# Replacements in a minibinder against a Kribbella NUDIX protein

The target is a NUDIX domain-containing protein from Kribbella.

Target sequence: MTLRRSVECWLTHADGEILLLHVPPSASLPQGFWQPLTGGVEAAEKPLQAAVRDVREKTGQQVDPAAFRFMDDGVRVQVSADFEVVKSLYVVELPSREIATAPAAHDDHRWMATGEVGALLHWQSNRETWQRISALL

Starting binder sequence: MIFVLKVLIKEAKEIIAELEKELEDMDDGGKKSKDSEDQIIAKMMQANQILIMLESILKELEQ

Modelled complex:
């Protein structure tokens, strides 16, 4: 059993909308898919450090660690029989709606009203974490 | 039908194992993958959904 530590960040703005990022199309997923910001936790990092770095890398915004609201830890997603992702969940308000996407990771972004987020999410695991997060907002 | 399902199941498992190795190689600082981490994980999840479906069908046929 392989465990990969990851962060999942639900990015907001003062207007209450949620940022979703589009993973580019590939042969097996020709439409790509929409997701919250996610990224691996490196060996020398704590989850909060990974979250701050991931937000900077994928949005271009350096956000103070104190602005990250911790929501949950130990959230497991079964990727395959022998591979799980274990997530730490955060909510963080971005100071700007302008997103400098990292083209290798994402080819589009969209600010969504909270009521519309669930329908755009491709993965059931993201819909489940969104349901938990949105109930606490 | 059962033989073909067993072949497809084996192939799906091999694809998943190759993707796990690809992700592991990226973690070691390699830039050898053409896909991002999110794309590799997405491929693994999709292949696993297919594998579960094939295994369910096989289980019903062997009953």
């Amino acid at each position: 059993m392989t465990l990969r530590r990851s962060v999942e960040c639900w990015l907001t703005h003062a207007d209450g909308e949620i940022l979703l990022l589009h993973v580019p199309p590939s042969a097996s997923l020709p439409q790509g898919f929409w997701q919250p910001l996610t990224g691996g936790v490196e060996a020398a990092e704590k989850p909060l450090q990974a979250a701050v770095r991931d937000v900077r890398e994928k949005t271009g915004q350096q956000v103070d660690p104190a602005a990250f609201r911790f929501m949950d830890d130990g959230v497991r997603v079964q990727v395959s029989a022998d591979f799980e992702v274990v997530k730490s969940l955060y909510v963080v308000e971005l100071p700007s709606r302008e997103i400098a996407t990292a083209p290798a990771a994402h080819d589009d972004h969209r600010w969504m009203a909270t009521g519309e987020v669930g329908a755009l999410l491709h993965w059931q695991s993201n819909r489940e974490t969104w349901q938990r997060i949105s109930a606490l907002l | 039908m059962i033989f073909v399902l067993k072949v497809l199941i084996k192939e799906a498992k091999e694809i998943i194992a190759e993707l796990e190795k690809e992700l592991e190689d990226m973690d070691d600082g390699g830039k050898k993958s053409k896909d991002s981490e999110d794309q590799i994980i997405a491929k693994m999840m999709q292949a696993n959904q297919i594998l579960i479906m094939l295994e369910s069908i096989l289980k019903e046929l062997e009953q």

All structures and binding outcomes described here are computed predictions, not measurements.

## M44R

The first candidate changes M44, which lies in the binder's second helix against target V79 and F83. Predicted affinity is far lower, and the model cannot place the binder reliably. A charged arginine probably suits this nonpolar patch poorly.

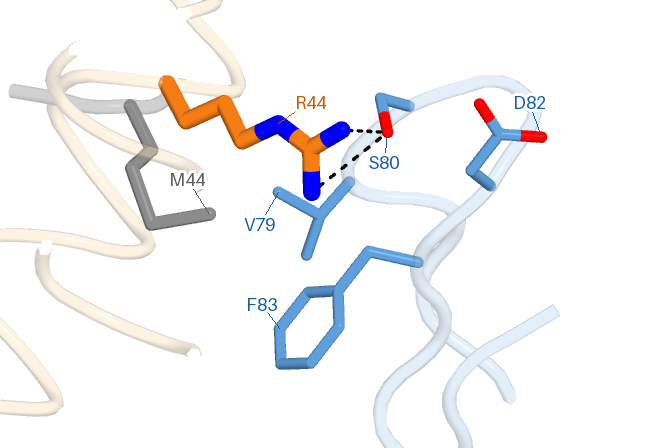
M44R beside target V79, S80 and F83, with the old side chain gray, the new one orange and target residues blue. These views use one predicted model apiece and draw its polar contacts as dashes; only those that persist from model to model count as bonds in the text.

## A42K

Binder A42, also in the second helix, rests against the target's F33 and W123 rings. With lysine here, the candidate is less likely to bind, by the model. Its placement is uncertain, but a long, charged side chain plausibly fits badly where a methyl group sufficed.

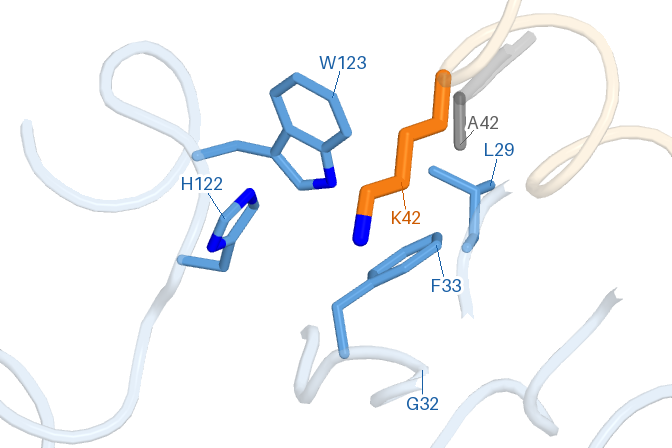
A42K with target L29, F33 and W123.

## L23I and D27E

In the binder's first helix, L23 touches target R4 and F83, and D27 forms a salt bridge with R4. Replacing both leaves predicted affinity about the same. I23 keeps both partners, while E27 retains the salt bridge and also lies against R4. Preserved chemistry probably explains the tolerance, and the parent sequence stays unchanged.

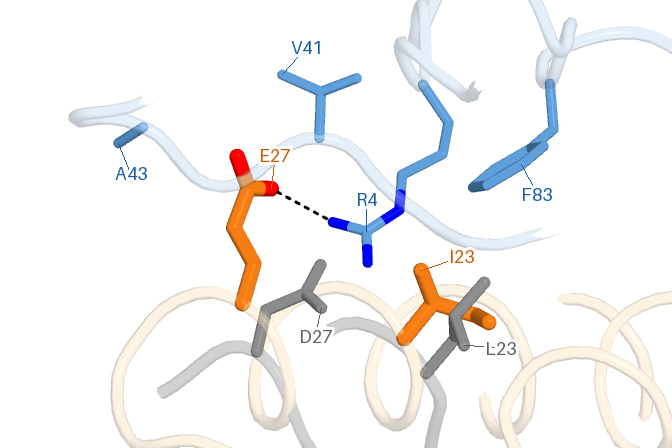
L23I and D27E with target R4 and F83.

## D27Y

This replacement removes the acid that pairs binder D27 with target R4. The candidate is about as likely to bind as the parent sequence, by the model, and is not carried forward. Y27 hydrogen-bonds to R4 and rests against it, while binder L23 loses its R4 contact. These gains and losses may roughly cancel.

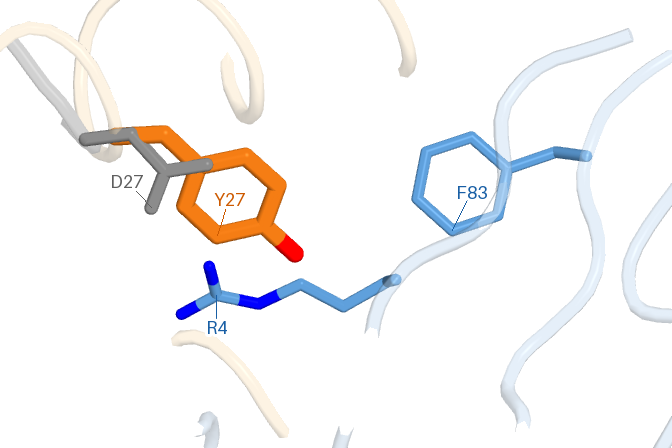
D27Y with target R4 and F83.

## E37R

Binder E37 makes another salt bridge to target R4, from the second helix. Arginine in its place lowers predicted affinity and leaves the binding arrangement unresolved. The likely cause is that an attraction becomes a repulsion between positive charges.

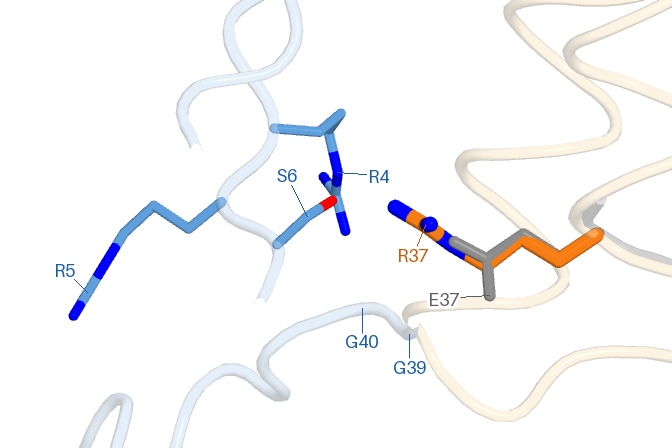
E37R near target R4, R5 and S6.

## E20M and Q39Y

Binder E20 hydrogen-bonds to target S80 and touches F83, while binder Q39 contacts target V23 and hydrogen-bonds to the P24 backbone. With both replaced, the model rates binding less likely. It gives no dependable structure, so the contacts cannot explain the decline or assign it to either replacement.

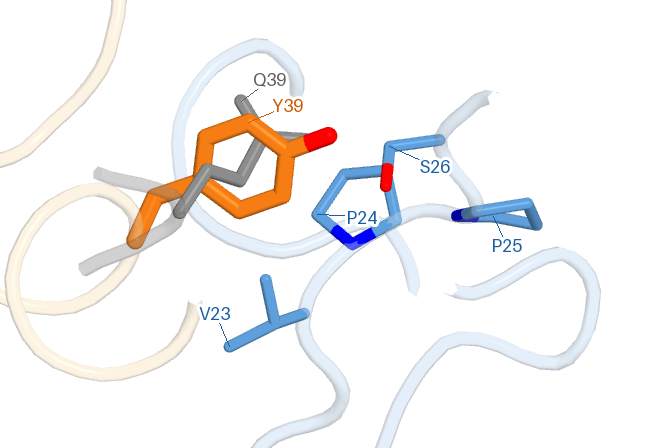
Q39Y with target V23, P24, P25 and S26.

## E20H and Q39M

The same binder residues change here: E20, next to target S80 and F83, and Q39, next to target V23 and P24. Predicted affinity is higher, and this candidate becomes the parent sequence.

H20 keeps the F83 contact and now touches and hydrogen-bonds to target T2. M39 lies along target V23, P24 and S26, where a flexible, nonpolar chain may fit better than an amide. Elsewhere, binder S36 reaches target A105, and binder Q46 loses its contacts with target S28. Neither replacement can be credited alone.

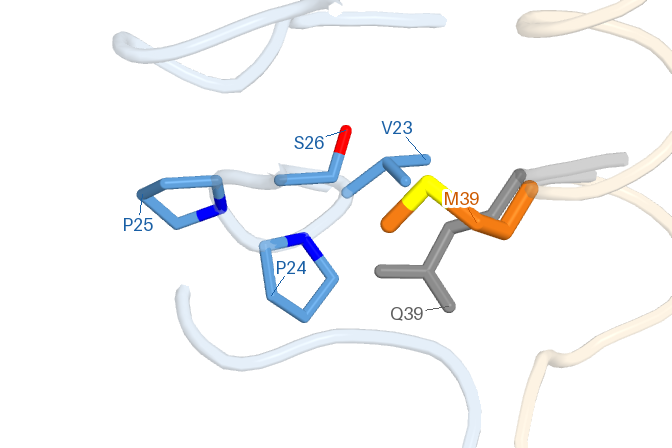
Q39M with target V23, P24, P25 and S26.

## H20I

Isoleucine replaces binder H20, which touches target F83 and hydrogen-bonds to T2. The resulting candidate is less likely to bind, by the model. I20 still meets F83 but loses T2, while binder I16 and E37 gain contacts with target S80 and G39, respectively. Position 20 appears to benefit from a polar group that isoleucine cannot supply.

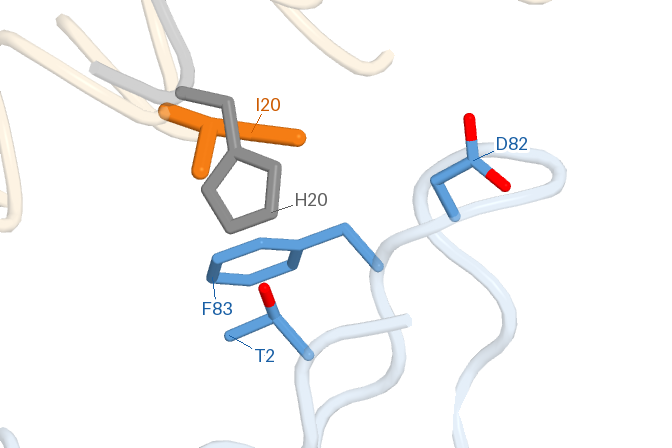
H20I with target T2, D82 and F83.

## D38N

In the current parent sequence, binder D38 hydrogen-bonds to target Q35 and T38 and forms a salt bridge with K58. Its neutral counterpart, asparagine, raises predicted affinity and is carried forward.

N38 gives up the salt bridge but touches both Q35 and T38, hydrogen-bonding to Q35 and to the T38 backbone. An amide can both donate and accept hydrogen bonds and costs less to remove from water than a carboxylate, which may outweigh the lost charge pair.

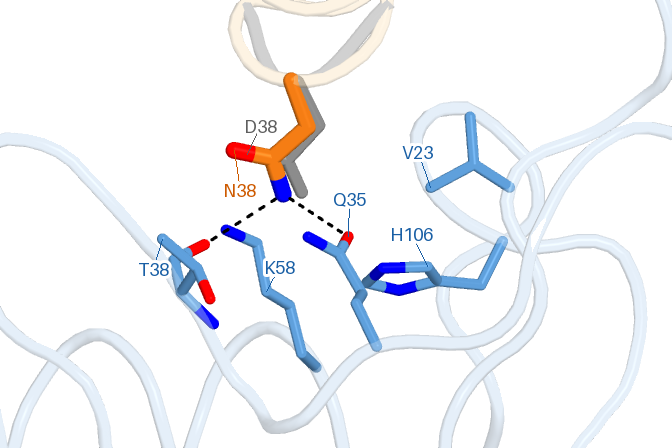
D38N with target Q35, T38 and K58.

## L23K and A42S

This candidate alters two nonpolar binder residues: L23, against target R4 and F83, and A42, against target F33 and W123. Predicted affinity falls sharply, and no trustworthy placement emerges. Lysine would bring positive charge near R4, and serine would put a hydroxyl against aromatic rings. Either could be responsible, or both.

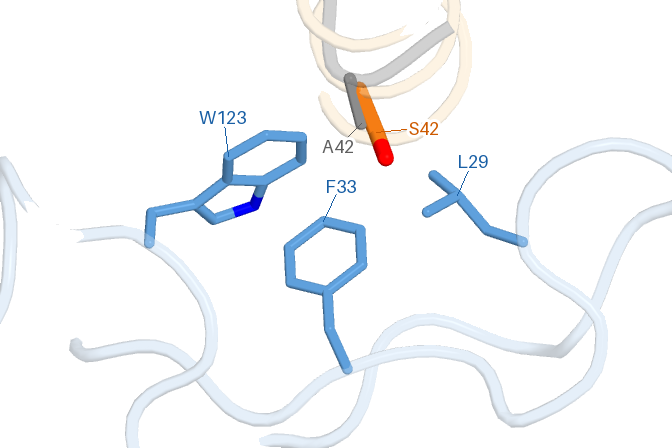
A42S, laid onto the parent sequence's pose, with target L29, F33 and W123.

## I41L

Binder I41 contacts target V79 from the second helix. Its isomer leucine makes essentially no difference to predicted affinity, so I41 stays. L41 keeps V79 and also reaches target F83. The site seems to accept either medium-sized aliphatic residue, and an added contact need not bring a predicted gain.

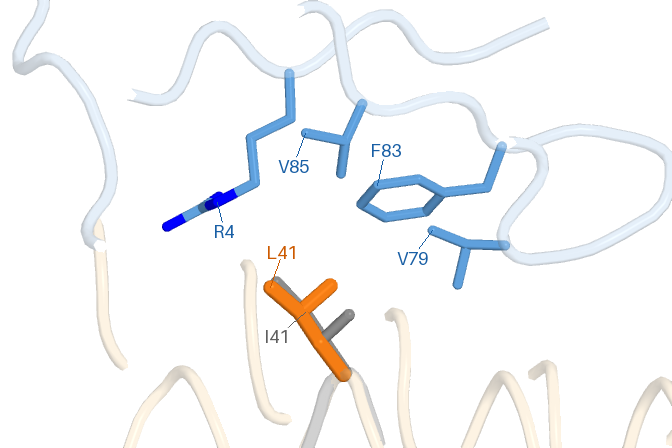
I41L with target V79, F83 and V85.

## M39I

Binder M39, lying along target V23, P24 and S26, becomes isoleucine. By the model, binding is less likely. I39 touches only V23, and binder E37 also loses some contact with target R4. Being nonpolar is apparently not enough, as the shorter, branched chain misses the loop that methionine reaches.

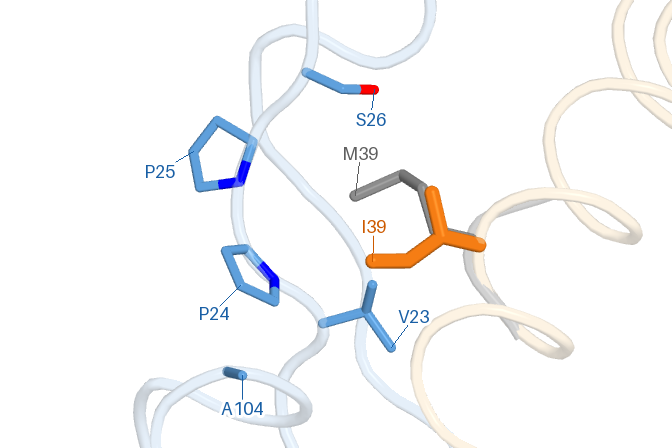
M39I with target V23, P24 and S26.

## I41W and N48L

Binder I41 and N48 both touch target V79, and N48 also meets S80. The double replacement gives a far lower predicted affinity. The binder adopts a different pose, with W41 against target R4, S6 and G40, and L48 against target V77 and V85. The bulky tryptophan may not fit the original arrangement, although its effect cannot be separated from that of N48L.

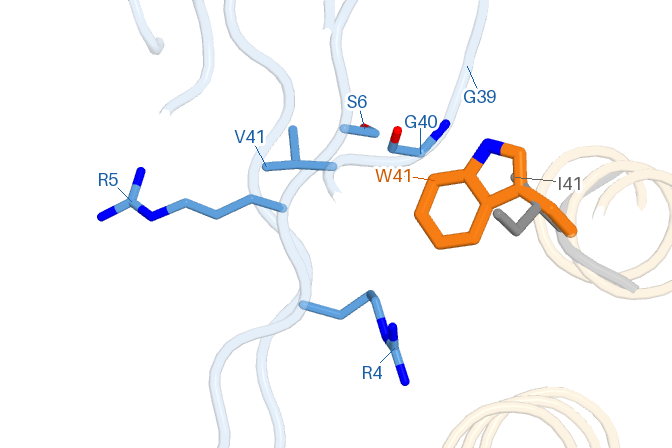
I41W, with the parent binder laid onto the candidate's pose, near target R4, S6 and G40.

## D27Y

Tyrosine again replaces binder D27, still salt-bridged to target R4, now in a parent sequence carrying H20, N38 and M39. This time the candidate is more likely to bind, by the model, and it becomes the parent sequence.

Y27 hydrogen-bonds to R4 and lies against both R4 and target F83. Binder E24 gains a hydrogen bond to target T2, and binder H20 and M44 reach target D82 and S80, respectively. Some close contact is lost between H20 and T2, and between R4 and binder L23 and E37. The ring's contact with F83, absent in the earlier D27Y candidate, may explain the gain and suggests that a replacement's value depends on the surrounding sequence.

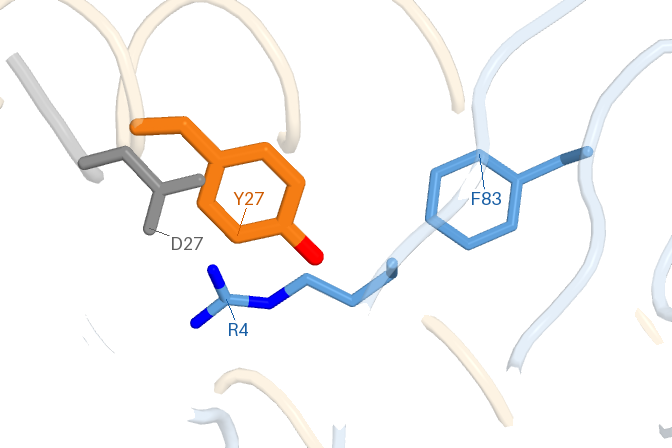
D27Y with target R4 and F83.

## E37L and M44F

Binder E37 holds its salt bridge with target R4, and binder M44 lies against target V79, S80 and F83. Replacing them together makes binding much less likely, by the model.

L37 touches target G39 and cannot form the salt bridge. F44 keeps methionine's partners, but binder I41 and N48 both lose V79. New contacts from binder E24 to target T2, and from Y27 to target S6 and G40, do not compensate. The missing charge pair, crowding by the rigid ring, or both could account for the drop.

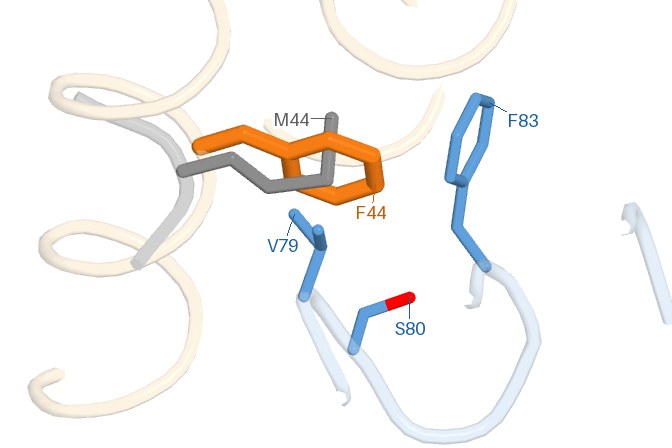
M44F with target V79, S80 and F83.

## E24H and M39Y

Binder E24 hydrogen-bonds to target T2, while binder M39 meets target V23, P24 and S26. Predicted affinity is far lower with these two replaced.

H24 keeps the hydrogen bond and also rests against T2. Y39 retains V23 and S26 and hydrogen-bonds to the target's P25 backbone, but loses P24, and binder A42 loses target W123. Tyrosine may be too bulky here. Both candidates containing it fare worse, though each carries a second replacement, and the contacts only partly explain so large a decline.

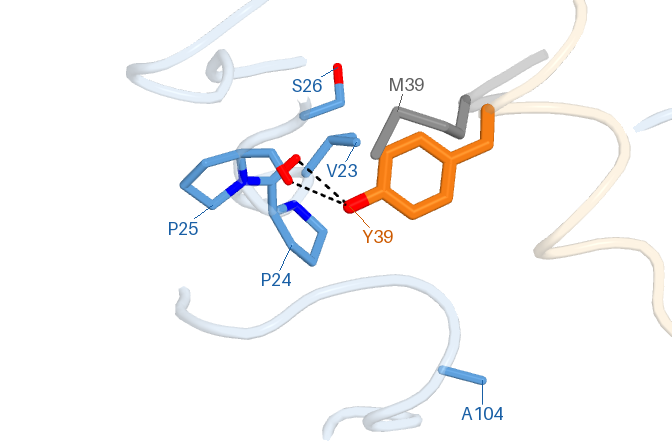
M39Y with target V23, P24, P25 and S26.

## The resulting design

The best design carries E20H, D27Y, D38N and Q39M. Its predicted affinity is far higher than that of the starting binder, and its interface is modelled with confidence.

Final binder sequence: MIFVLKVLIKEAKEIIAELHKELEDMYDGGKKSKDSENMIIAKMMQANQILIMLESILKELEQ

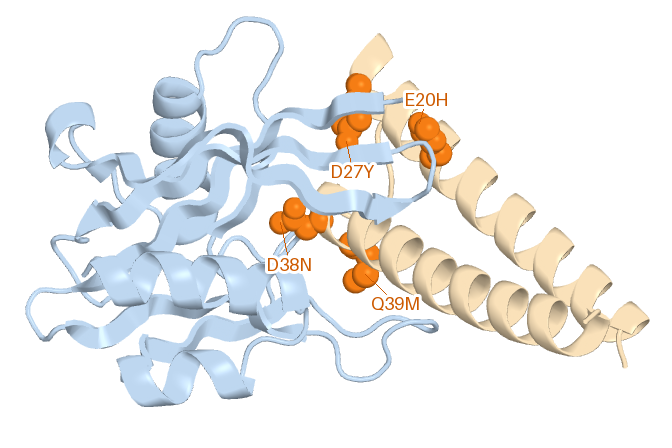
The final complex, with the target pale blue, the binder pale orange and side chains that differ from the start as orange spheres.

## What the predictions favor

The predictions favor a nonpolar face on the binder's second helix. I41, M44 and M45 cover target V79, with N48 alongside, while M44 also meets F83 and M45 meets W123. Position 41 accepts isoleucine or leucine. Alanine suits position 42, against target F33 and W123, and flexible methionine suits position 39, along target V23, P24 and S26.

Around this face, the model prefers an acid at binder position 37 for target R4 and a neutral amide at 38 for target Q35 and T38. On the first helix, it favors histidine at 20 to hydrogen-bond with target T2, an aliphatic residue at 23 against F83 and, with the other retained replacements present, tyrosine at 27 to span R4 and F83.

Single replacements argue against positive charge at binder positions 37, 42 and 44, and against isoleucine at 20 or 39. Aromatic residues at 39, 41 and 44, lysine at 23, serine at 42 and leucine at 37 also accompany lower predicted affinity, but appear only in paired replacements, so the case against each is less certain.